Helical minibinder recognition of a MarR family regulator

A tyrosine near the target's N-terminus meets side chains from both ends of the starting binder. The target is a MarR family winged helix-turn-helix transcriptional regulator from Eubacteriales, and the binder is a two-helix protein of 68 residues.

Target sequence: MNNIYSDIYEKLSTLQWIMKRHQMFCQAESGPFADTSRGQGRILAMLKIQPKIATKELAYLLGIRQQSLNELLNKMEKNGYVERKPSENDKRVMIVHLTEKGKQVQQPKTDYQNIFNCLLPEIATNVAIFRSYY

Starting binder: MSLSKEELKELKKLIEEMQEAIEYLEKNEGEEISPDKYIEFLSLMIKAIRALRKPEEFKKFMKELKNQ

Co-folded model of the target and the binder:
């Protein structure tokens, strides 16, 4: 059962485990999003990890409904932190990215740790599917 | 289950990058990880999750990329 997906699974599992051991001290910091919405902070952190991402993929990775994501993006766009544009490759796909203002927002390490925690269920789900399939 | 030459190359690159991240973390056990490295490693994890997303959905996604 050695194939390229098995290799990706093995590396992802190892990387997740080592990252979990390296997950460091949380220092709570006040930022523009610290007290108003955890959703906006997570979106901003995700966009710093993935500077351009389709809105559907962003909702998937954060584990939230598309409608909830759209509401948060509307607020962030109104305040000048993000922009949405149709993909050049497929106009039906909406791509979101940071503005220069959004790039300059400093975020606590806990926002990135929250992204890591959002990914853990997706890793577990894909591991279970992979093992049941192969 | 056929992958295009470009798809296979991208997956092999992802495997190599994850191995490098693992080696970096093993060499630096107990030391602080810079924010940039942490972001880099999260990006690799997201790429891996995309690649392992349900096999039928992944194959469909790769077909769509091939047809562009």
């Amino acid at each position: 059962m050695n194939n390229i997906y098995s290799d990706i699974y093995e590396k992802l599992s190892t990387l997740q485990w080592i990252m979990k051991r390296h997950q460091m001290f949380c220092q709570a910091e006040s930022g523009p999003f610290a007290d108003t919405s955890r959703g906006q902070g997570r979106i901003l952190a995700m966009l710093k990890i993935q500077p351009k991402i389709a809105t559907k993929e962003l909702a998937y990775l954060l584990g939230i409904r598309q409608q909830s994501l759209n509401e948060l993006l509307n607020k962030m766009e109104k305040n000048g932190y993000v922009e949405r544009k149709p993909s050049e490759n497929d106009k039906r796909v909406m791509i979101v990215h940071l503005t220069e203002k959004g790039k300059q927002v400093q975020q606590p390490k806990t926002d990135y740790q929250n992204i890591f925690n959002c990914l853990l269920p997706e890793i577990a789900t894909n591991v279970a599917i992979f093992r049941s399939y192969y | 289950m056929s992958l295009s030459k470009e798809e296979l190359k991208e997956l092999k690159k992802l495997i190599e990058e994850m191995q490098e991240a693992i080696e970096y973390l093993e060499k630096n056990e107990g030391e602080e990880i810079s924010p940039d490295k942490y972001i880099e490693f999260l990006s690799l994890m997201i790429k891996a999750i995309r690649a392992l997303r349900k096999p039928e959905e992944f194959k469909k996604f790769m077909k769509e990329l091939k047809n562009q």

All structures and outcomes are computed rather than measured, with each effect reflecting how a predicted interface is rated. Substitutions are always in the binder, and each trial is compared with the baseline, the best design so far.

The first trial is I39M/P55D. On the second helix, I39 touches target I49 and Y112, and P55 touches target Y133. The pair scores level with the baseline and is set aside. M39 keeps only target Y112, while D55 meets target Y5 and hydrogen-bonds to Y134, so gains may offset losses.

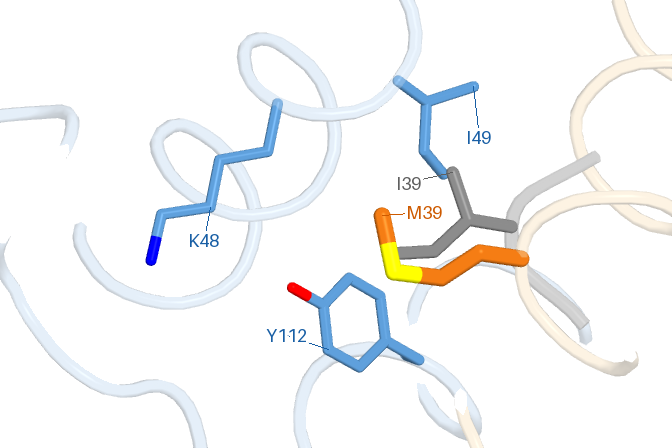
I39M beside target K48, I49 and Y112, with the old side chain gray, the new one orange and target residues blue. These views use one predicted model apiece and draw its polar contacts as dashes; the discussion ignores those that don't recur across predictions.

In I15S/A21I/I22Y/M45E, the first three positions face the target helix running from I4 to I18, while M45 lies among target L12, L15, Q16, M19 and F116. The set is expected to make little difference, and the baseline stays. The pose shifts: S15 hydrogen-bonds to target D7 and K11, and E45 pairs with target Q16 and R42. These polar partners may compensate for lost hydrophobic contact.

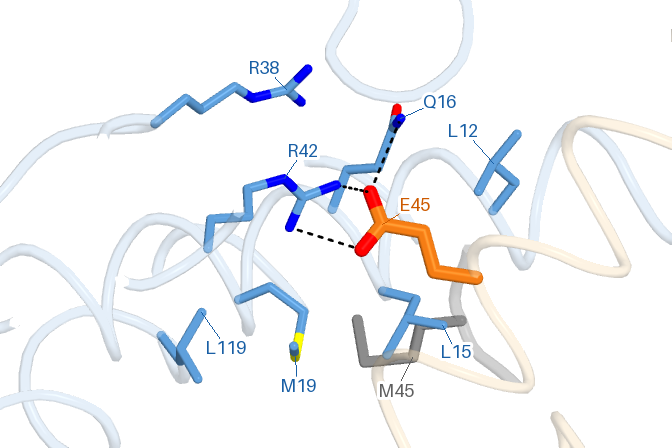
M45E among target L15, Q16, M19 and R42.

N28S/E56L changes residues that only graze target H22 and Y133, respectively. It scores about the same and is not kept. L56 reaches target N126, I129 and F130, but the added contact brings no evident benefit.

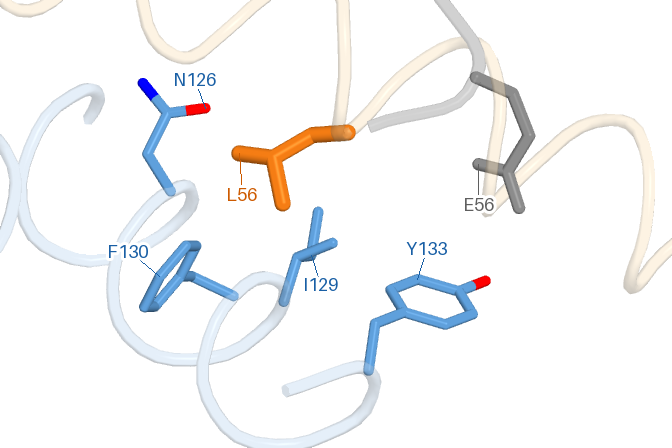
E56L near target N126, I129, F130 and Y133, with the old binder laid onto the new pose.

Next comes I33M/P35D/Y38M/A48I. I33 touches target H22, P35 brushes target K109, Y38 lies against target M19, Y112 and Q113, and A48 meets target L12. The variant ties in silico, leaving the baseline unchanged. D35 forms a salt bridge with target K109, perhaps balancing the contact that binder positions 38, 41 and 42 lose with target M19.

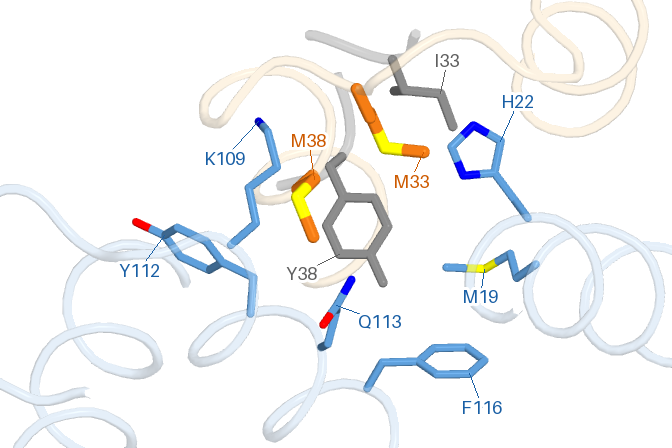
Y38M and I33M with target M19, H22, K109 and Y112.

M18T/Y38M replaces a methionine against target I8 and K11, along with the same tyrosine. It scores above the baseline, and both substitutions carry forward. T18 touches target K11 and L15, while M38 retains the tyrosine's partners. The smaller side chains may fit more easily, though neither is tested alone.

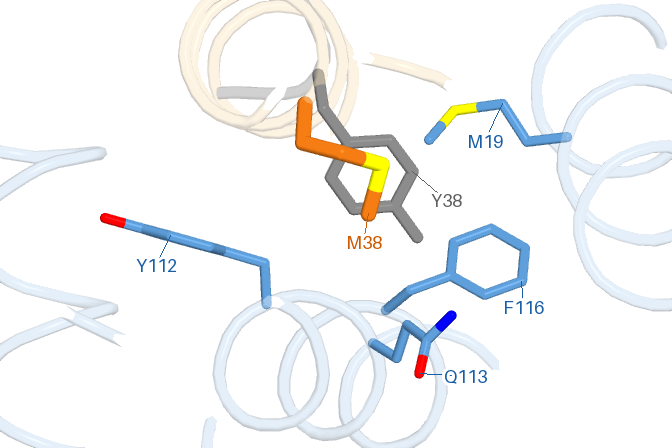
Y38M against target M19, Y112, Q113 and F116.

L3P/P55A alters a leucine resting on target Y5 and a proline that now lacks a steady partner. It is expected neither to help nor to hurt, and is dropped. P3 largely withdraws from target Y5 as A55 meets it, plausibly an even exchange.

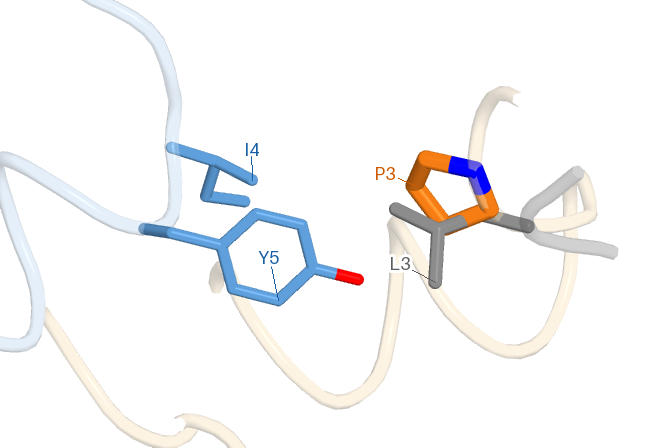
L3P beside target I4 and Y5.

In E31Y/L42M/I49Y/R53W, E31 starts with a backbone hydrogen bond to target H22. L42 sits among target M19, I49, Y112, I115 and F116, binder I49 touches target L119, E122 and I123, and R53 forms a salt bridge with target E57. The variant scores far below the baseline. Both polar links disappear, M42 keeps only target I49 and F116, and Y49 only target I123. Bulky rings may unseat the second helix, but no single substitution can be blamed.

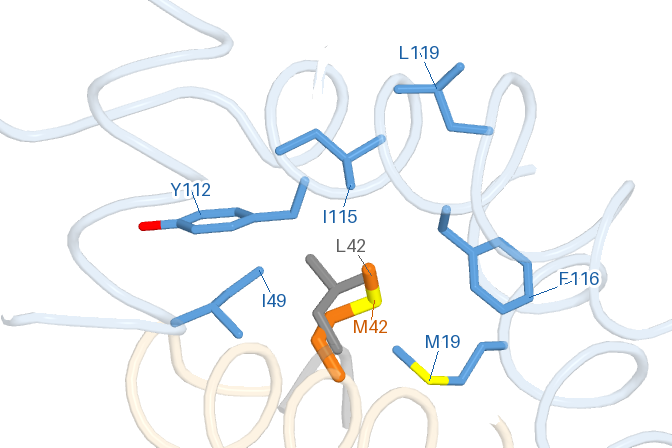
L42M among target M19, I49, Y112, I115 and F116.

I15L/K59M changes an isoleucine against target I4, D7, I8 and K11 and a lysine with no stable contact. It scores level and is not adopted. L15 keeps the same neighbours and M59 finds none, consistent with a conservative exchange.

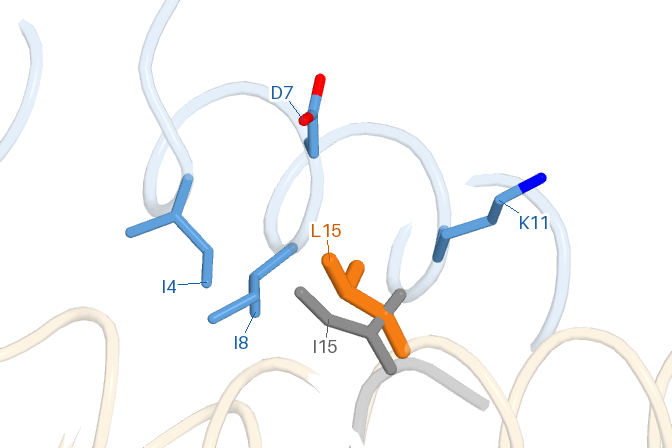
I15L against target I4, D7, I8 and K11.

The next trial is L25Q/E31Y/R50S/F58Y. L25 touches target I18 and H22, E31 bonds to that histidine, R50 links to target Q50 and E57, and F58 touches target Y133. The variant greatly underperforms in silico. It cannot be placed reliably on the target, so losing the R50 salt bridge or the nonpolar surface of L25 is only a possible cause.

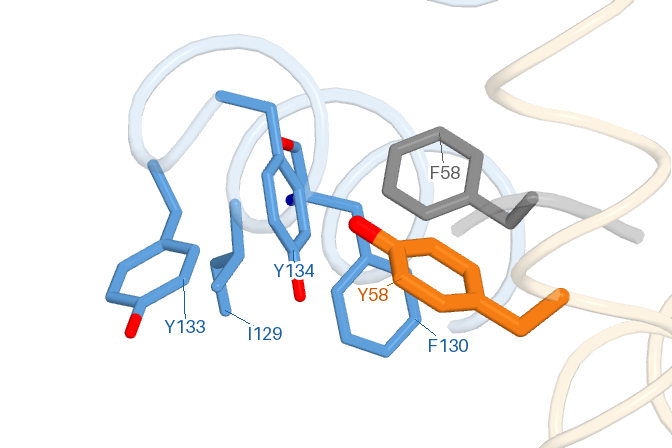
F58Y near target I129, F130, Y133 and Y134.

I22E/E31N/I39P/I49A changes E31 again, along with isoleucines facing target K11, T14 and L15 (position 22), K48, I49 and Y112 (position 39), and L119, E122 and I123 (position 49). It is expected to hurt severely. No dependable arrangement emerges. Stripping hydrophobic surface from both helices may be responsible, and proline may also distort the second.

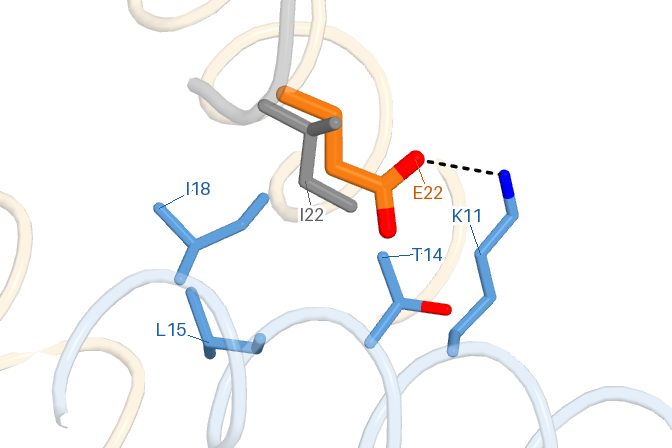
I22E beside target K11, T14, L15 and I18.

In L11E/T18Q/E29T/R50N, L11 initially nestles against target I4, Y5 and I8, T18 touches target K11 and L15, E29 skims the region of target H22, and R50 engages target Q50 and E57. The result scores far below the baseline, with its placement uncertain. Charge in a nonpolar patch and loss of the R50 salt bridge are both plausible costs.

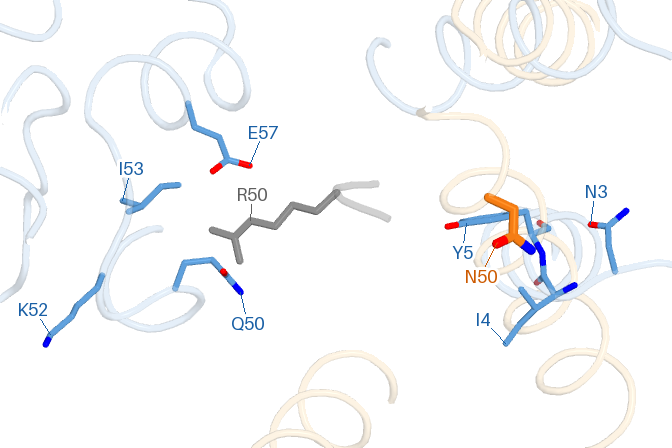
R50N near target Q50, I53 and E57, with the variant laid onto the earlier design's pose.

S43R/M45I replaces a serine at the edge of target I49 and Q50 and a methionine now surrounded by target L12, L15, M19, F116, L119 and I123. It matches the baseline in silico and is left behind. R43 hydrogen-bonds to the backbone of target K48 and I49, and I45 preserves the methionine's contacts. Losses elsewhere, at target H22 and E122, may cancel any gain.

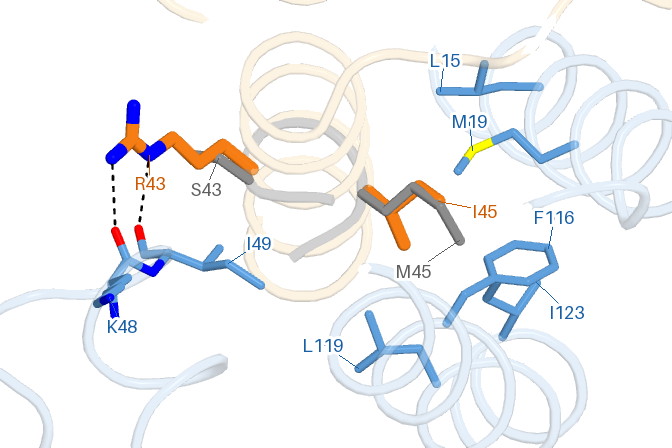
M45I and S43R with target L15, M19, K48, I49 and F116.

L11A/E26R/E56I/K59M alters the leucine on target I4, Y5 and I8, a glutamate on target I18, and two charged residues without steady partners. It outperforms the baseline in silico, and all four substitutions carry forward. A11 keeps only target I4, and R26 stays on target I18. I56 and M59 together cover target N126, I129, F130 and Y133, a largely hydrophobic patch that suits nonpolar side chains. They may work jointly, since earlier variants containing E56L or K59M only tie, but the credit cannot be separated.

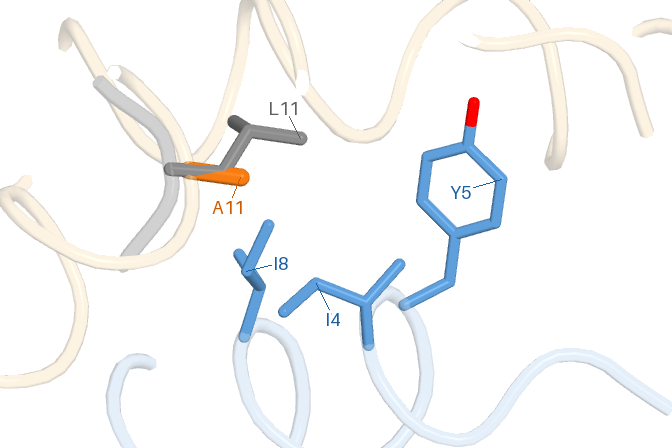
L11A beside target I4, Y5 and I8.

M45L/F61R changes the methionine in the pocket around target L15, M19 and F116, and a phenylalanine with no lasting target contact. The pair is expected to help and becomes the baseline. L45 trades target L12 for L119, while binder E32, M38 and F41 gain contact with target M24 or F25. Leucine may fit the pocket better, although R61, still off the interface, could act indirectly.

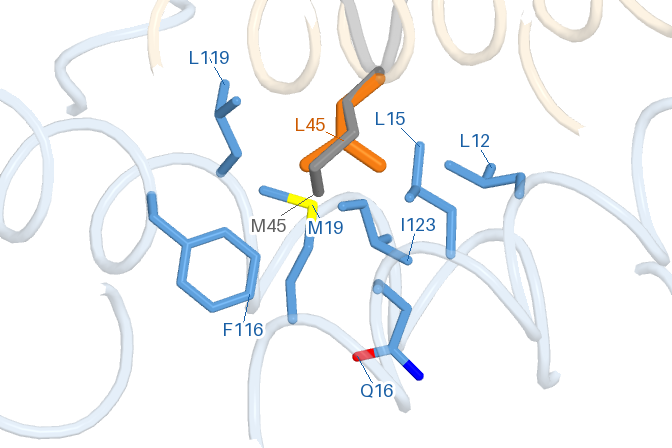
M45L among target L12, L15, M19, F116, L119 and I123.

L3F/I22N/L45K/L52V changes that pocket leucine, L3 on target Y5, I22 on target K11, T14, L15 and I18, and L52 on target Y5, I8, Y9 and F130. It scores far below the baseline, and no trustworthy complex is predicted. Burying lysine could be costly, especially if it lacks the polar partners that E45 finds, but the other substitutions may contribute.

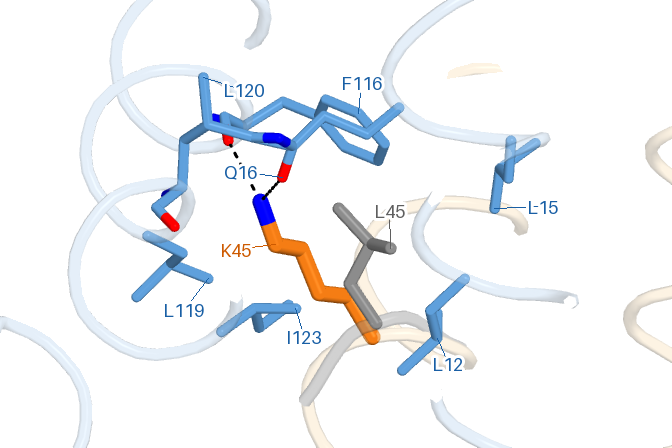
L45K among target L12, L15, Q16, F116 and L119.

P35F/L52I replaces a proline that grazes target Y112 and the same L52. It underperforms in silico and is discarded. F35 reaches target M24 and K109, while I52 exchanges target Y5 and F130 for L12 and N126. Binder M59 also loses target I129 and F130, suggesting that the new ring or the altered branching disturbs the seating of the second helix.

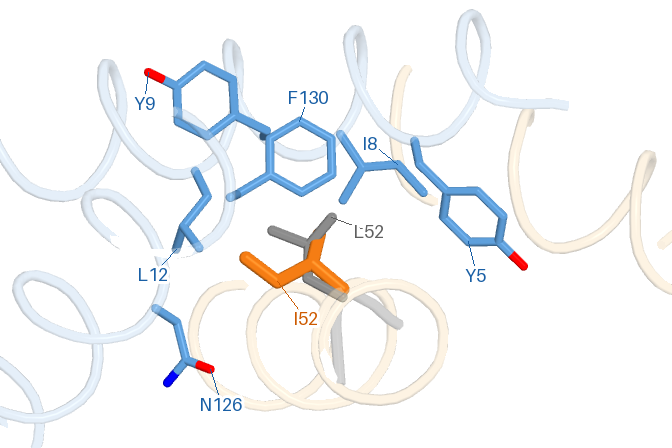
L52I among target Y5, I8, Y9, L12, N126 and F130.

The best design combines L11A/M18T/E26R/Y38M/M45L/E56I/K59M/F61R. It scores far above the start, and its interface is predicted with confidence.

Final binder: MSLSKEELKEAKKLIEETQEAIEYLRKNEGEEISPDKMIEFLSLLIKAIRALRKPIEFMKRMKELKNQ

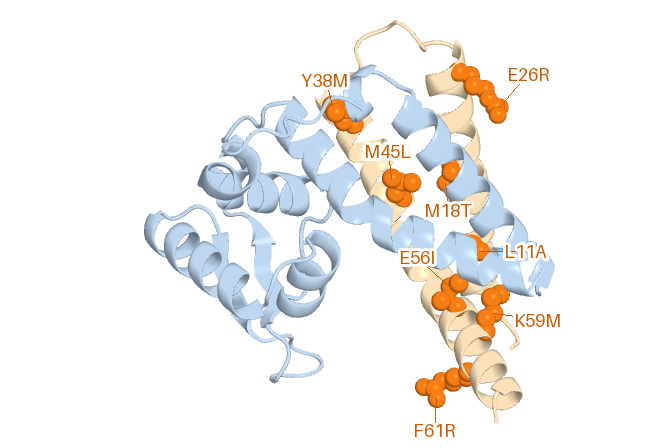
The final complex, with the target pale blue, the binder pale orange and side chains that differ from the start as orange spheres.

The predictions favor a continuous hydrophobic face on the binder's second helix. L42, L45, I46 and I49 cover the surface around target M19, F116, L119 and I123. M38 and I39 meet target Y112, L52 sits by target Y5 and Y9, and I56 and M59 extend onto target I129 and F130. Alongside them, binder R50 and R53 supply positive charge for target E57. On the first helix, nonpolar I22 and L25 cover target L15, I18 and H22, while positions 11 and 18 accept small side chains.

The cautions all come from combined substitutions. The predictions disfavor variants with bulky aromatics at binder positions 49 and 53, glutamate at 11, small polar or acidic residues at 22, proline at 39, lysine at 45, beta-branched residues at 52, or no arginine at 50. Polar replacements within the hydrophobic face appear tolerable when the target offers them a partner.